User: The target is a glutamine amidotransferase from Lactobacillaceae.

Target sequence: MKPFIGMPSDSDPKIHGFTDYIDDNVAQAIIKAGGVPVILPPNNSEEIAKDYVKNLDGIAFLGGPDIDPTLFGEEPIAKIGSTSLIKDKFEIALCRQAYQAGKAIFGICRGIQIISVALGGTVFQDFPSQSEDAFIKHHQDAPIFYPSHHITTEAGTKAETILGDHPYVNSHHHQTVKEPGTELFVSGRAADHAVEVVESKKNDQVLAVQWHPEFLFDTKPEEMELFRDFVERSKKSY

Starting minibinder: MDDDDEEGVVIKGRFNDFDIIRIRRALEVVEIEGETDGDDWVVYMRAKDGRRIRVRIEDYNGDPDEVSPVTIIIRRPR

Structure prediction before any mutation:
Amino acid sequence: MKPFIGMPSDSDPKIHGFTDYIDDNVAQAIIKAGGVPVILPPNNSEEIAKDYVKNLDGIAFLGGPDIDPTLFGEEPIAKIGSTSLIKDKFEIALCRQAYQAGKAIFGICRGIQIISVALGGTVFQDFPSQSEDAFIKHHQDAPIFYPSHHITTEAGTKAETILGDHPYVNSHHHQTVKEPGTELFVSGRAADHAVEVVESKKNDQVLAVQWHPEFLFDTKPEEMELFRDFVERSKKSY
Amino acid sequence: MDDDDEEGVVIKGRFNDFDIIRIRRALEVVEIEGETDGDDWVVYMRAKDGRRIRVRIEDYNGDPDEVSPVTIIIRRPR
């Protein structure tokens, strides 16, 4: 049976309430990888997050607005963008429940950041102004479907196995993981030390990336392997 | 060589990055190479079946959500 993959949604106000939606590009990548994507309407109840996770095999965390810095113990800086505390709290609860229940976890863009925060990490609210090392234009000038910079993966990691030593990736973000949390380690970085990949320490339950593989996989088959790996991990229990 | 002199299907429209991704997928593009030309972004694509595609994105500003004038030229395989 194909694994069921939960995708926590975004939520936009409409005339008659809110409309919940997900990025179709990620949903199509999951389908192509042999998974069944499921939209998860946001709800801040811990019990609802547990009920969602019980009926799913894996959770994929997607892009979105900036993460509310109070969730990692900071006050918002002037360069913070729009945030959604409802989305943040829902996804933190969902990630913690999925991790505890032994379900596979994957993250893209904002997804690497929210997974890190859920598991005790922190985020640079604006990497270019807060890190002395920053020099790469992570809000790239090229179209999103074209790669813009290299990263270096750590030897012996899932990241290296899937992507090779120095994959060429796209970039469209100003926040980055600062500390990934005690359950995770950094397995890939840009030349300016921006965190680009995190993995779980104990096993291969968690893999998350800072870029957007959903716009690259048509021309870079290793990007599709990120989704195939996730769907295969979703057939396991951790 | 001037691309206007070669046989091909020409599509013109106002597209953002995601529109171009959808077109790229419909054409089964497997390789791309891009470059700037003044304020434009030019992408050369090769489809799985050998078709050659040239996409010109006029006045590209780096915002994937913004529409731009786009010319797509699709030429037969080899």
């Amino acid at each position: 049976m194909k694994p069921f993959i939960g995708m926590p949604s975004d939520s936009d106000p409409k005339i008659h309430g809110f409309t919940d939606y997900i990025d179709d590009n990620v949903a199509q990548a999951i389908i192509k990888a042999g998974g069944v994507p499921v939209i998860l309407p946001p709800n801040n109840s811990e019990e609802i997050a547990k009920d969602y996770v019980k009926n799913l095999d894996g959770i994929a965390f997607l892009g979105g607005p900036d993460i509310d810095p109070t969730l990692f113990g900071e006050e918002p800086i002037a360069k913070i963008g729009s945030t959604s505390l409802i989305k943040d709290k829902f996804e933190i609860a969902l990630c913690r429940q999925a991790y505890q229940a032994g379900k596979a976890i994957f993250g893209i863009c904002r997804g690497i950041q929210i997974i890190s925060v859920a598991l005790g990490g922190t985020v640079f609210q604006d990497f270019p102004s807060q890190s002395e090392d920053a020099f790469i234009k992570h809000h790239q000038d090229a179209p999103i479907f074209y790669p813009s910079h290299h990263i270096t993966t750590e030897a012996g990691t899932k990241a290296e196995t899937i992507l090779g030593d120095h994959p060429y990736v796209n970039s469209h973000h100003h926040q980055t993981v600062k500390e990934p949390g005690t359950e995770l380690f950094v397995s890939g970085r840009a030349a300016d030390h921006a965190v680009e990949v995190v993995e779980s320490k104990k096993n291969d339950q968690v893999l998350a990336v800072q870029w957007h593989p959903e716009f690259l996989f048509d021309t870079k088959p290793e990007e599709m392997e990120l989704f195939r790996d996730f769907v295969e991990r979703s057939k396991k229990s951790y | 060589m001037d691309d206007d002199d070669e046989e091909g299907v020409v599509i013109k429209g106002r597209f953002n990055d995601f529109d171009i991704i959808r077109i790229r997928r419909a054409l089964e593009v497997v390789e791309i190479e891009g470059e700037t030309d003044g304020d434009d972004w030019v992408v050369y694509m090769r489809a799985k079946d050998g078709r050659r595609i040239r996409v010109r994105i006029e006045d590209y500003n780096g915002d994937p959500d913004e529409v731009s004038p786009v010319t797509i030229i699709i030429r037969r395989p080899r």

The structures are computed rather than measured, so every effect on binding is a prediction.

The first design is V30A, in the binder's second strand, where Val30 only grazes the target's Asp218 and Thr219. Does it leave predicted affinity intact?

Advisor: No, predicted affinity drops, so the starting binder remains the parent sequence, the best so far. Ala30 grazes the same residues, but the binder's Ile32 loses contact with the target's Phe145. Valine's branched side chain may help hold this strand in position.

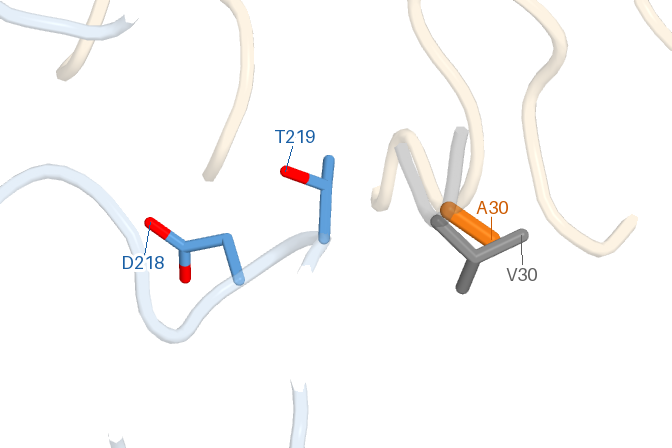
V30A beside the target's Asp218 and Thr219, with the old side chain gray, the new one orange and target residues blue. The close-ups each come from a single predicted structure, whose polar contacts are dashed; the text counts only contacts that most of the models share.

User: Pro69, in the binder's fifth strand, has no steady contact with the target. Does P69D weaken or strengthen predicted binding?

Advisor: Neither; it's predicted to hold steady, and the substitution is not kept. Asp69 also makes no lasting contact, which probably explains the tolerance, although the binder's Arg25 stops packing against the target's Asp218.

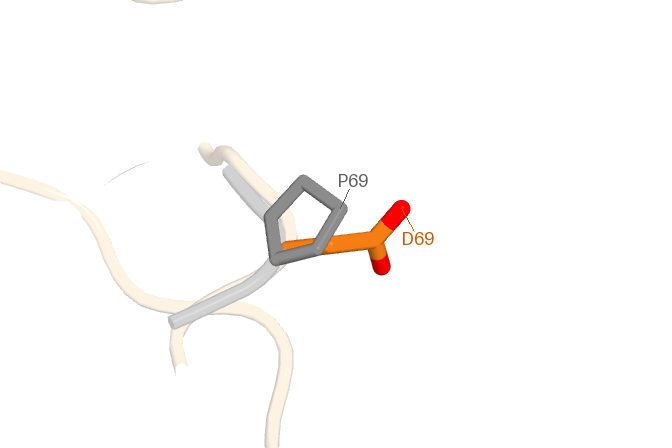
P69D, with no target residue near enough to be drawn.

User: Glu31, in the second strand, just brushes the target's Thr219. With E31Y, is the binder predicted to become less sticky?

Advisor: No, it's about equally sticky in the model, and the parent sequence stays. Tyr31 only brushes Thr219 too, so the ring apparently finds little surface to cover.

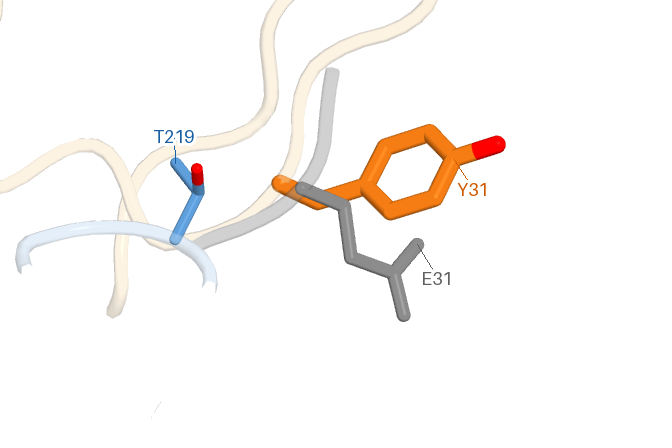
E31Y near the target's Thr219.

User: Further along that strand, Gly34 hydrogen-bonds through its backbone to the target's Tyr146. Does G34K preserve predicted affinity?

Advisor: No, computed affinity falls, and glycine stays. Lys34 packs against Tyr146, but the hydrogen bond is gone. The binder's Ile32 loses Tyr146, and its Val43 shifts from the target's Phe145 to Tyr146. Having no side chain probably lets glycine bring the backbone close enough to bond.

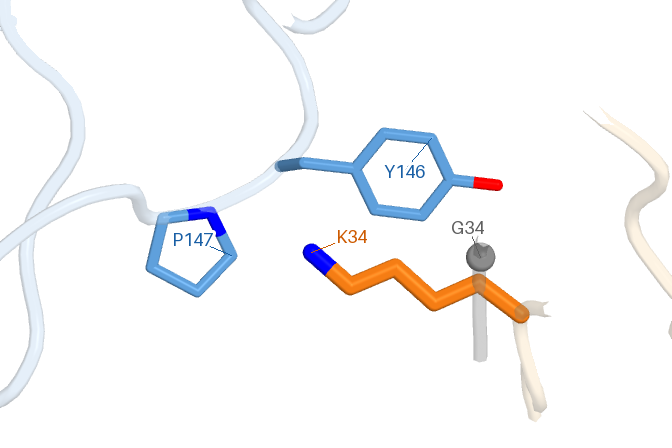
G34K with the target's Tyr146 and Pro147.

User: Next door, Glu33 makes only glancing contact with the target's Tyr146. Does E33Y weaken or strengthen modelled binding?

Advisor: Neither; modelled binding is about the same, so the parent sequence stands. Tyr33 hardly reaches Tyr146 either. Side chains alternate sides along a strand, so positions 31 and 33 probably point away from the face that Ile32 presents to the target.

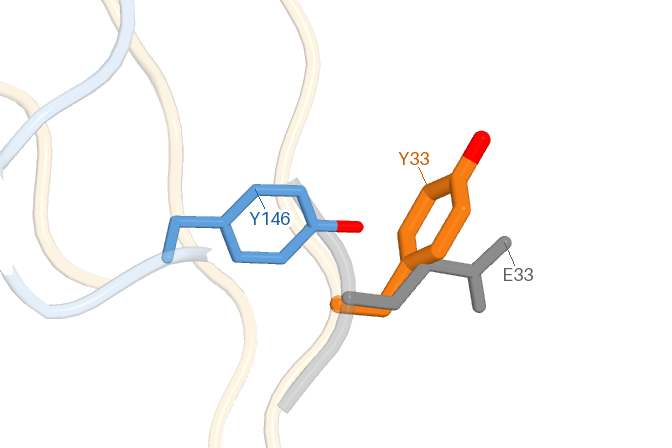
E33Y near the target's Tyr146.

User: Pro64, in a binder loop, rests against the target's Ile144 and His172. Is the P64V variant expected to be less sticky?

Advisor: Yes, it's predicted to be less sticky, and proline stays. Val64 touches the same residues, while the binder's Tyr60 picks up the target's Asp141 and its Arg25 loses the target's Phe217. Proline restricts the backbone, so it may hold the loop in a shape that valine cannot.

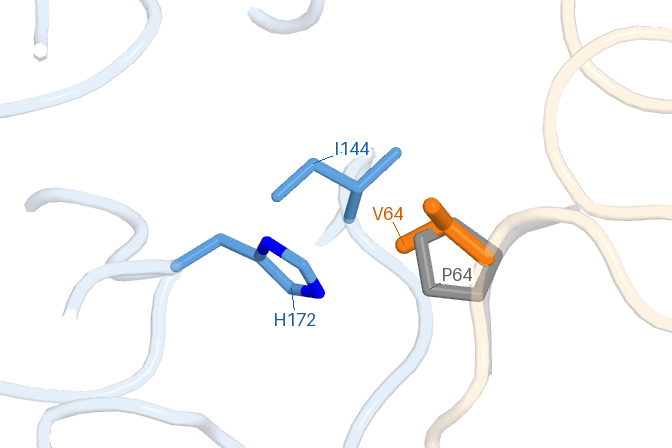
P64V with the target's Ile144 and His172.

User: Ile21, in the binder's first helix, packs against the target's Phe145 and Phe215. Does I21D leave predicted affinity intact?

Advisor: No, predicted affinity drops, and isoleucine stays. Asp21 keeps Phe215 and hydrogen-bonds to the target's Asn25, but loses Phe145. Among other shifts, the binder's Asp17 also loses Phe145, and its Arg25 gives up a hydrogen bond to the target's Glu214 backbone. A charge is probably costly beside these aromatic rings, which suit a nonpolar partner.

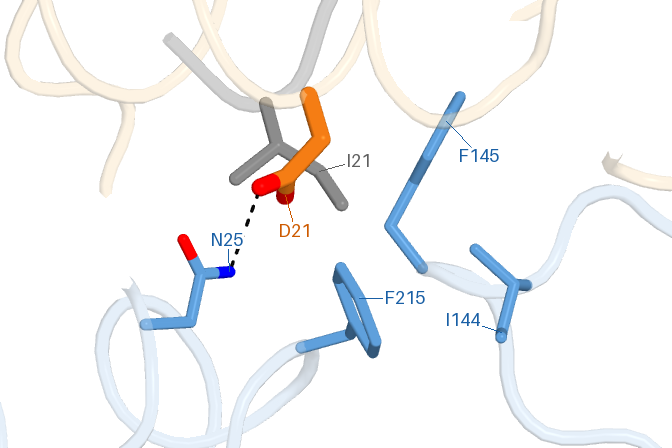
I21D with the target's Asn25, Ile144, Phe145 and Phe215.

User: Back at Pro64, which lies against the target's Ile144 and His172, does P64I weaken or strengthen predicted binding?

Advisor: It weakens predicted binding and is set aside. Ile64 retains His172 but loses Ile144. With both valine and isoleucine falling short, proline's ring shape seems to matter more than hydrophobicity alone.

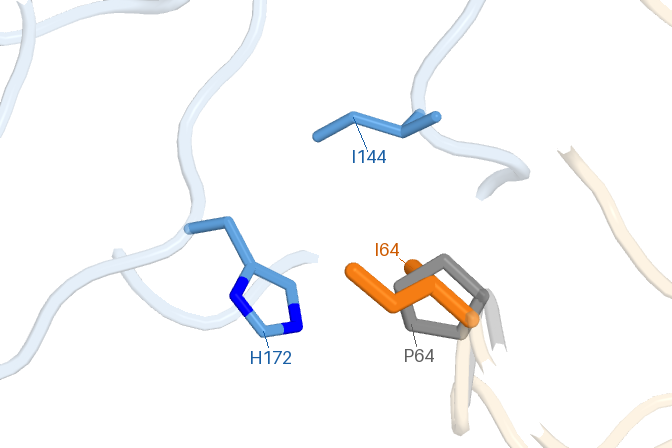
P64I with the target's Ile144 and His172.

User: Tyr60, another binder loop residue, packs against the target's Ala142 and Pro143. With Y60Q, does the modelled binder become less sticky?

Advisor: Yes, far less sticky in the model, so tyrosine stays. Gln60 keeps only Pro143. The binder's Ile57 now reaches Pro143 and its Gly62 backbone hydrogen-bonds to the target's His172, but its Arg25 loses the target's Phe217. Aromatic rings stack well on proline, and flexible, polar glutamine probably cannot replace that flat surface.

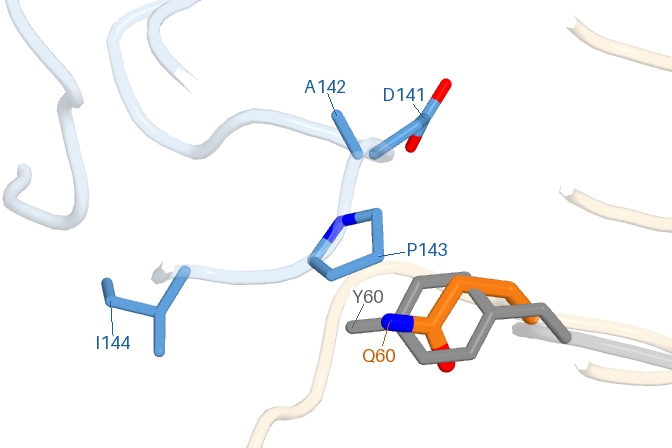
Y60Q with the target's Asp141, Ala142, Pro143 and Ile144.

User: Phe18, in the first helix, leans on the target's Phe215. Does F18Y preserve computed affinity?

Advisor: Yes, computed affinity is essentially intact, though without a gain the parent sequence is unchanged. Tyr18 leans on Phe215 too, suggesting that the ring makes the contact and the hydroxyl is merely tolerated.

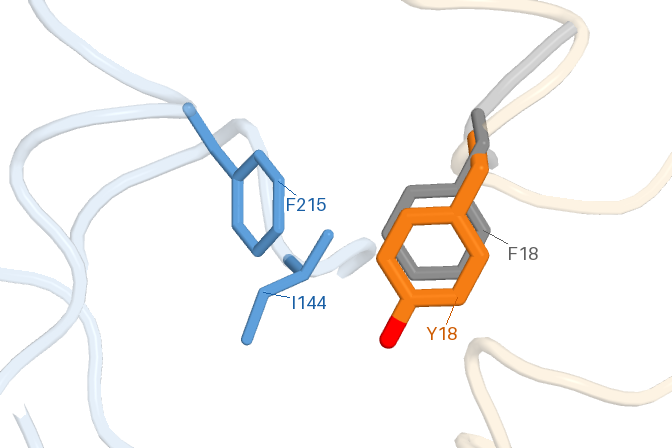
F18Y with the target's Ile144 and Phe215.

User: The binder's Arg25, in the same helix, hydrogen-bonds to the target's Asn25 and Glu214 backbone, packs against Phe217 and Asp218, and forms a salt bridge with Asp218. Does R25Y weaken or strengthen predicted binding?

Advisor: It greatly weakens predicted binding, and arginine stays. Tyr25 keeps the hydrogen bonds and packing but cannot form the salt bridge. The binder's Arg24 also loses its hydrogen bond to the target's Phe215 backbone while gaining contact with Phe145. The missing positive charge beside Asp218 is the likeliest cause.

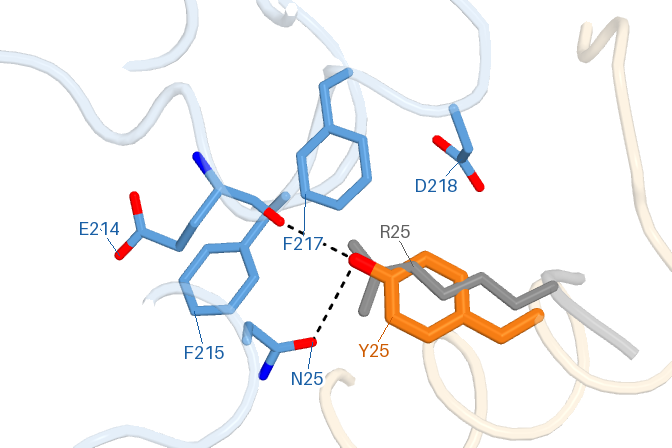
R25Y with the target's Asn25, Glu214, Phe215, Phe217 and Asp218.

User: Asp17, also in that helix, sits against the target's Pro143, Ile144 and Phe145 and hydrogen-bonds to the Ile144 backbone. Is the D17I variant predicted to be less sticky?

Advisor: Yes, it's predicted to be much less sticky, and aspartate stays. The model cannot place this binder with confidence, so its contacts are unknown. Isoleucine's side chain cannot hydrogen-bond, which may remove an anchor on the target's loop.

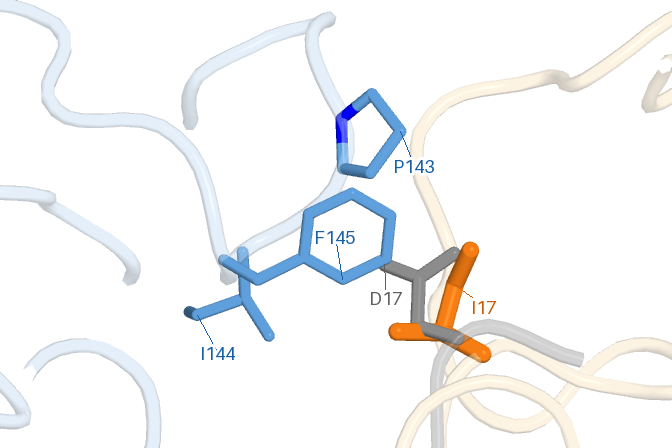
D17I with the target's Pro143, Ile144 and Phe145.

User: Returning to Val30, which skims the target's Asp218 and Thr219, does V30T leave predicted affinity intact?

Advisor: Yes, predicted affinity holds, and the parent sequence stays. Thr30 skims the same residues. Threonine shares valine's strand-favoring branched shape and alanine does not, so shape probably counts for more than polarity here.

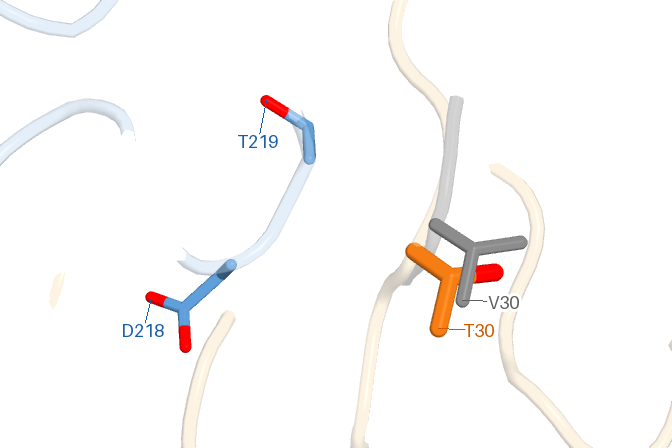
V30T beside the target's Asp218 and Thr219.

User: Ile21 is nestled against the target's Phe145 and Phe215. Does I21Y weaken or strengthen modelled binding?

Advisor: It weakens modelled binding sharply and is not kept. Tyr21 touches both rings, reaches the target's Asn25 and Asp218, and hydrogen-bonds to the Glu214 backbone. However, the binder's Arg25 loses its own bond to Glu214 and its contact with the target's Phe217, while the binder's Arg24 switches hydrogen-bond partners. The bulky ring seems to displace its neighbors. Taken with I21D, this suggests a pocket for a medium-sized nonpolar side chain.

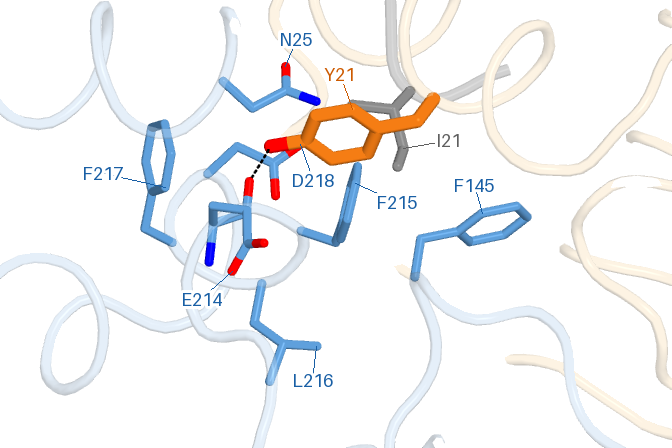
I21Y with the target's Asn25, Phe145 and the stretch from Glu214 to Asp218.

User: Arg24, in the first helix, hydrogen-bonds to the target's Phe215 backbone and both packs against Asp218 and forms a salt bridge with it. With R24M, is the binder expected to become less sticky?

Advisor: No, it's predicted to become stickier, and R24M joins the parent sequence. Met24 gives up those contacts and packs against the target's Phe145. Flexible, nonpolar methionine probably completes the hydrophobic cover around that ring. The binder's Arg25 still pairs with Asp218, which may make Arg24's charge dispensable.

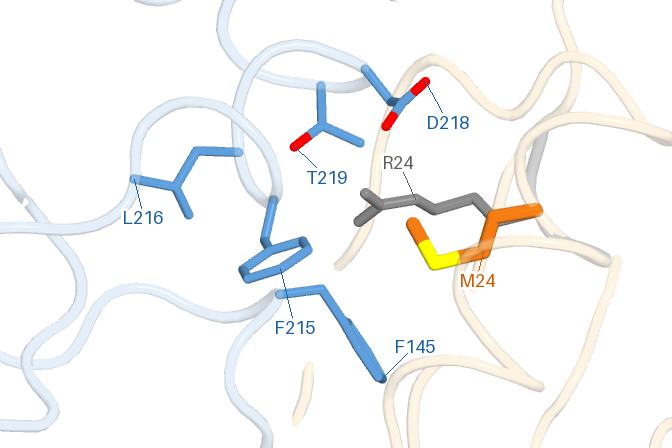
R24M with the target's Phe145, Phe215, Leu216, Asp218 and Thr219.

User: With Met24 in place, Pro69 still has no lasting target contact. Does P69D leave predicted affinity intact in this parent sequence?

Advisor: Yes, predicted affinity is intact, and the substitution is again left out. Asp69 gains no steady partner, so this position seems to matter little in either background.

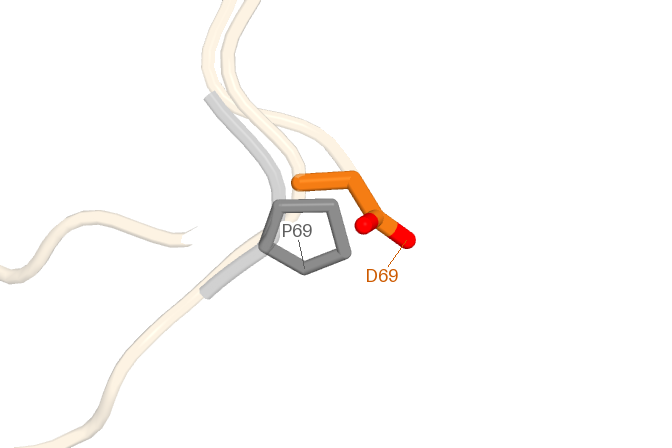
P69D in the Met24 binder, with no target residue close enough to show.

User: Asp2, in a loop at the binder's N-terminus, makes no steady contact with the target. Does D2S weaken or strengthen computed binding?

Advisor: Neither; computed binding is steady, and the parent sequence stands. Ser2 is equally uninvolved, so removing this charge probably goes unnoticed at the interface.

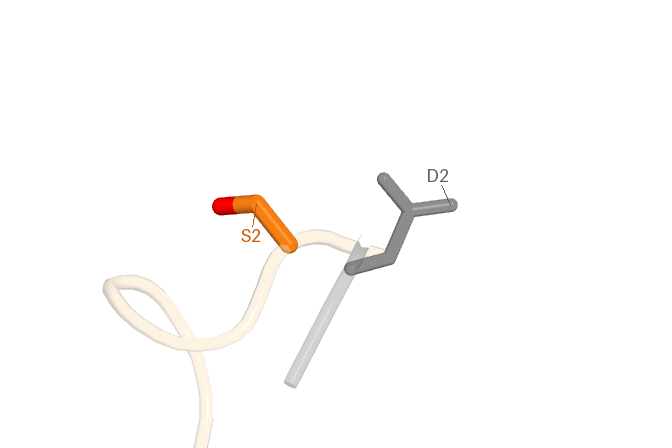
D2S, with no target residue near enough to be drawn.

User: Val43, in the binder's third strand, packs against the target's Phe145. Is the V43F variant predicted to be less sticky?

Advisor: No, it's stickier in the model, and V43F is carried forward. Phe43 keeps Phe145 and also reaches the target's Pro143 and Tyr146. The larger ring probably fills space that valine leaves open, against proline and aromatic partners that suit it.

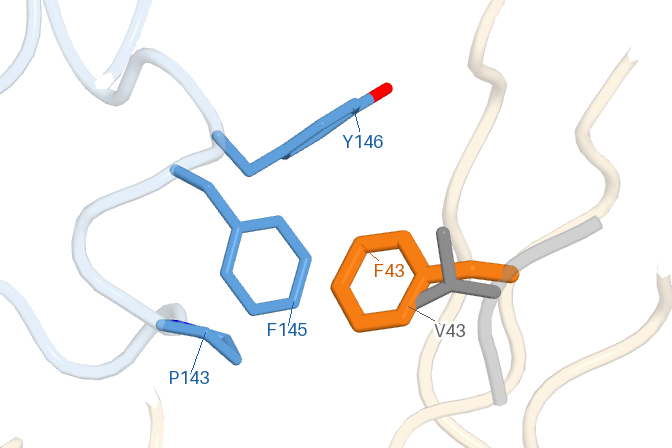
V43F with the target's Pro143, Phe145 and Tyr146.

User: Which design is best overall, and what does this target want from a binder?

Advisor: The best is R24M+V43F, which has a confidently modelled interface and is predicted to bind far better than the starting binder.

Final sequence: MDDDDEEGVVIKGRFNDFDIIRIMRALEVVEIEGETDGDDWVFYMRAKDGRRIRVRIEDYNGDPDEVSPVTIIIRRPR

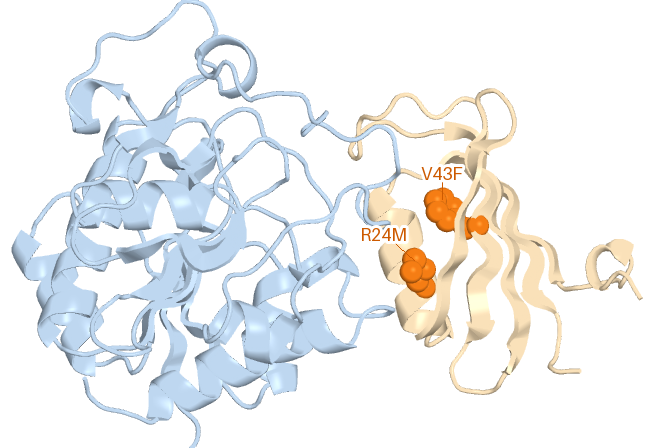
The whole final complex, with the target pale blue, the binder pale orange and the side chains that differ from the start as orange spheres.

The predictions favor close nonpolar packing on the target's loop from Ala142 to Tyr146, especially around Phe145. On the binder, that means medium-sized Ile21, flexible Met24, and aromatic rings at positions 43 and 60. Ile20, Ile32 and Trp41 also cover this loop, though no substitution tests them. Either phenylalanine or tyrosine at binder position 18 suits the target's Phe215.

They also favor particular polar anchors: the binder's Asp17 bonding to the target's Ile144 backbone, its Gly34 backbone bonding to the target's Tyr146, and its Arg25 pairing with the target's Asp218. Proline at binder position 64 and a branched residue at 30 appear to supply shape, while the substitutions at 2, 31, 33 and 69 make little difference.

The changes to avoid, by these predictions, are a negative charge or bulky ring at binder position 21, a long side chain at 34, trimming 30 to alanine, losing the ring at 60 or 64, and trading away the polar anchors at 17 and 25. New contacts seem to help when they fill open space without disturbing those anchors.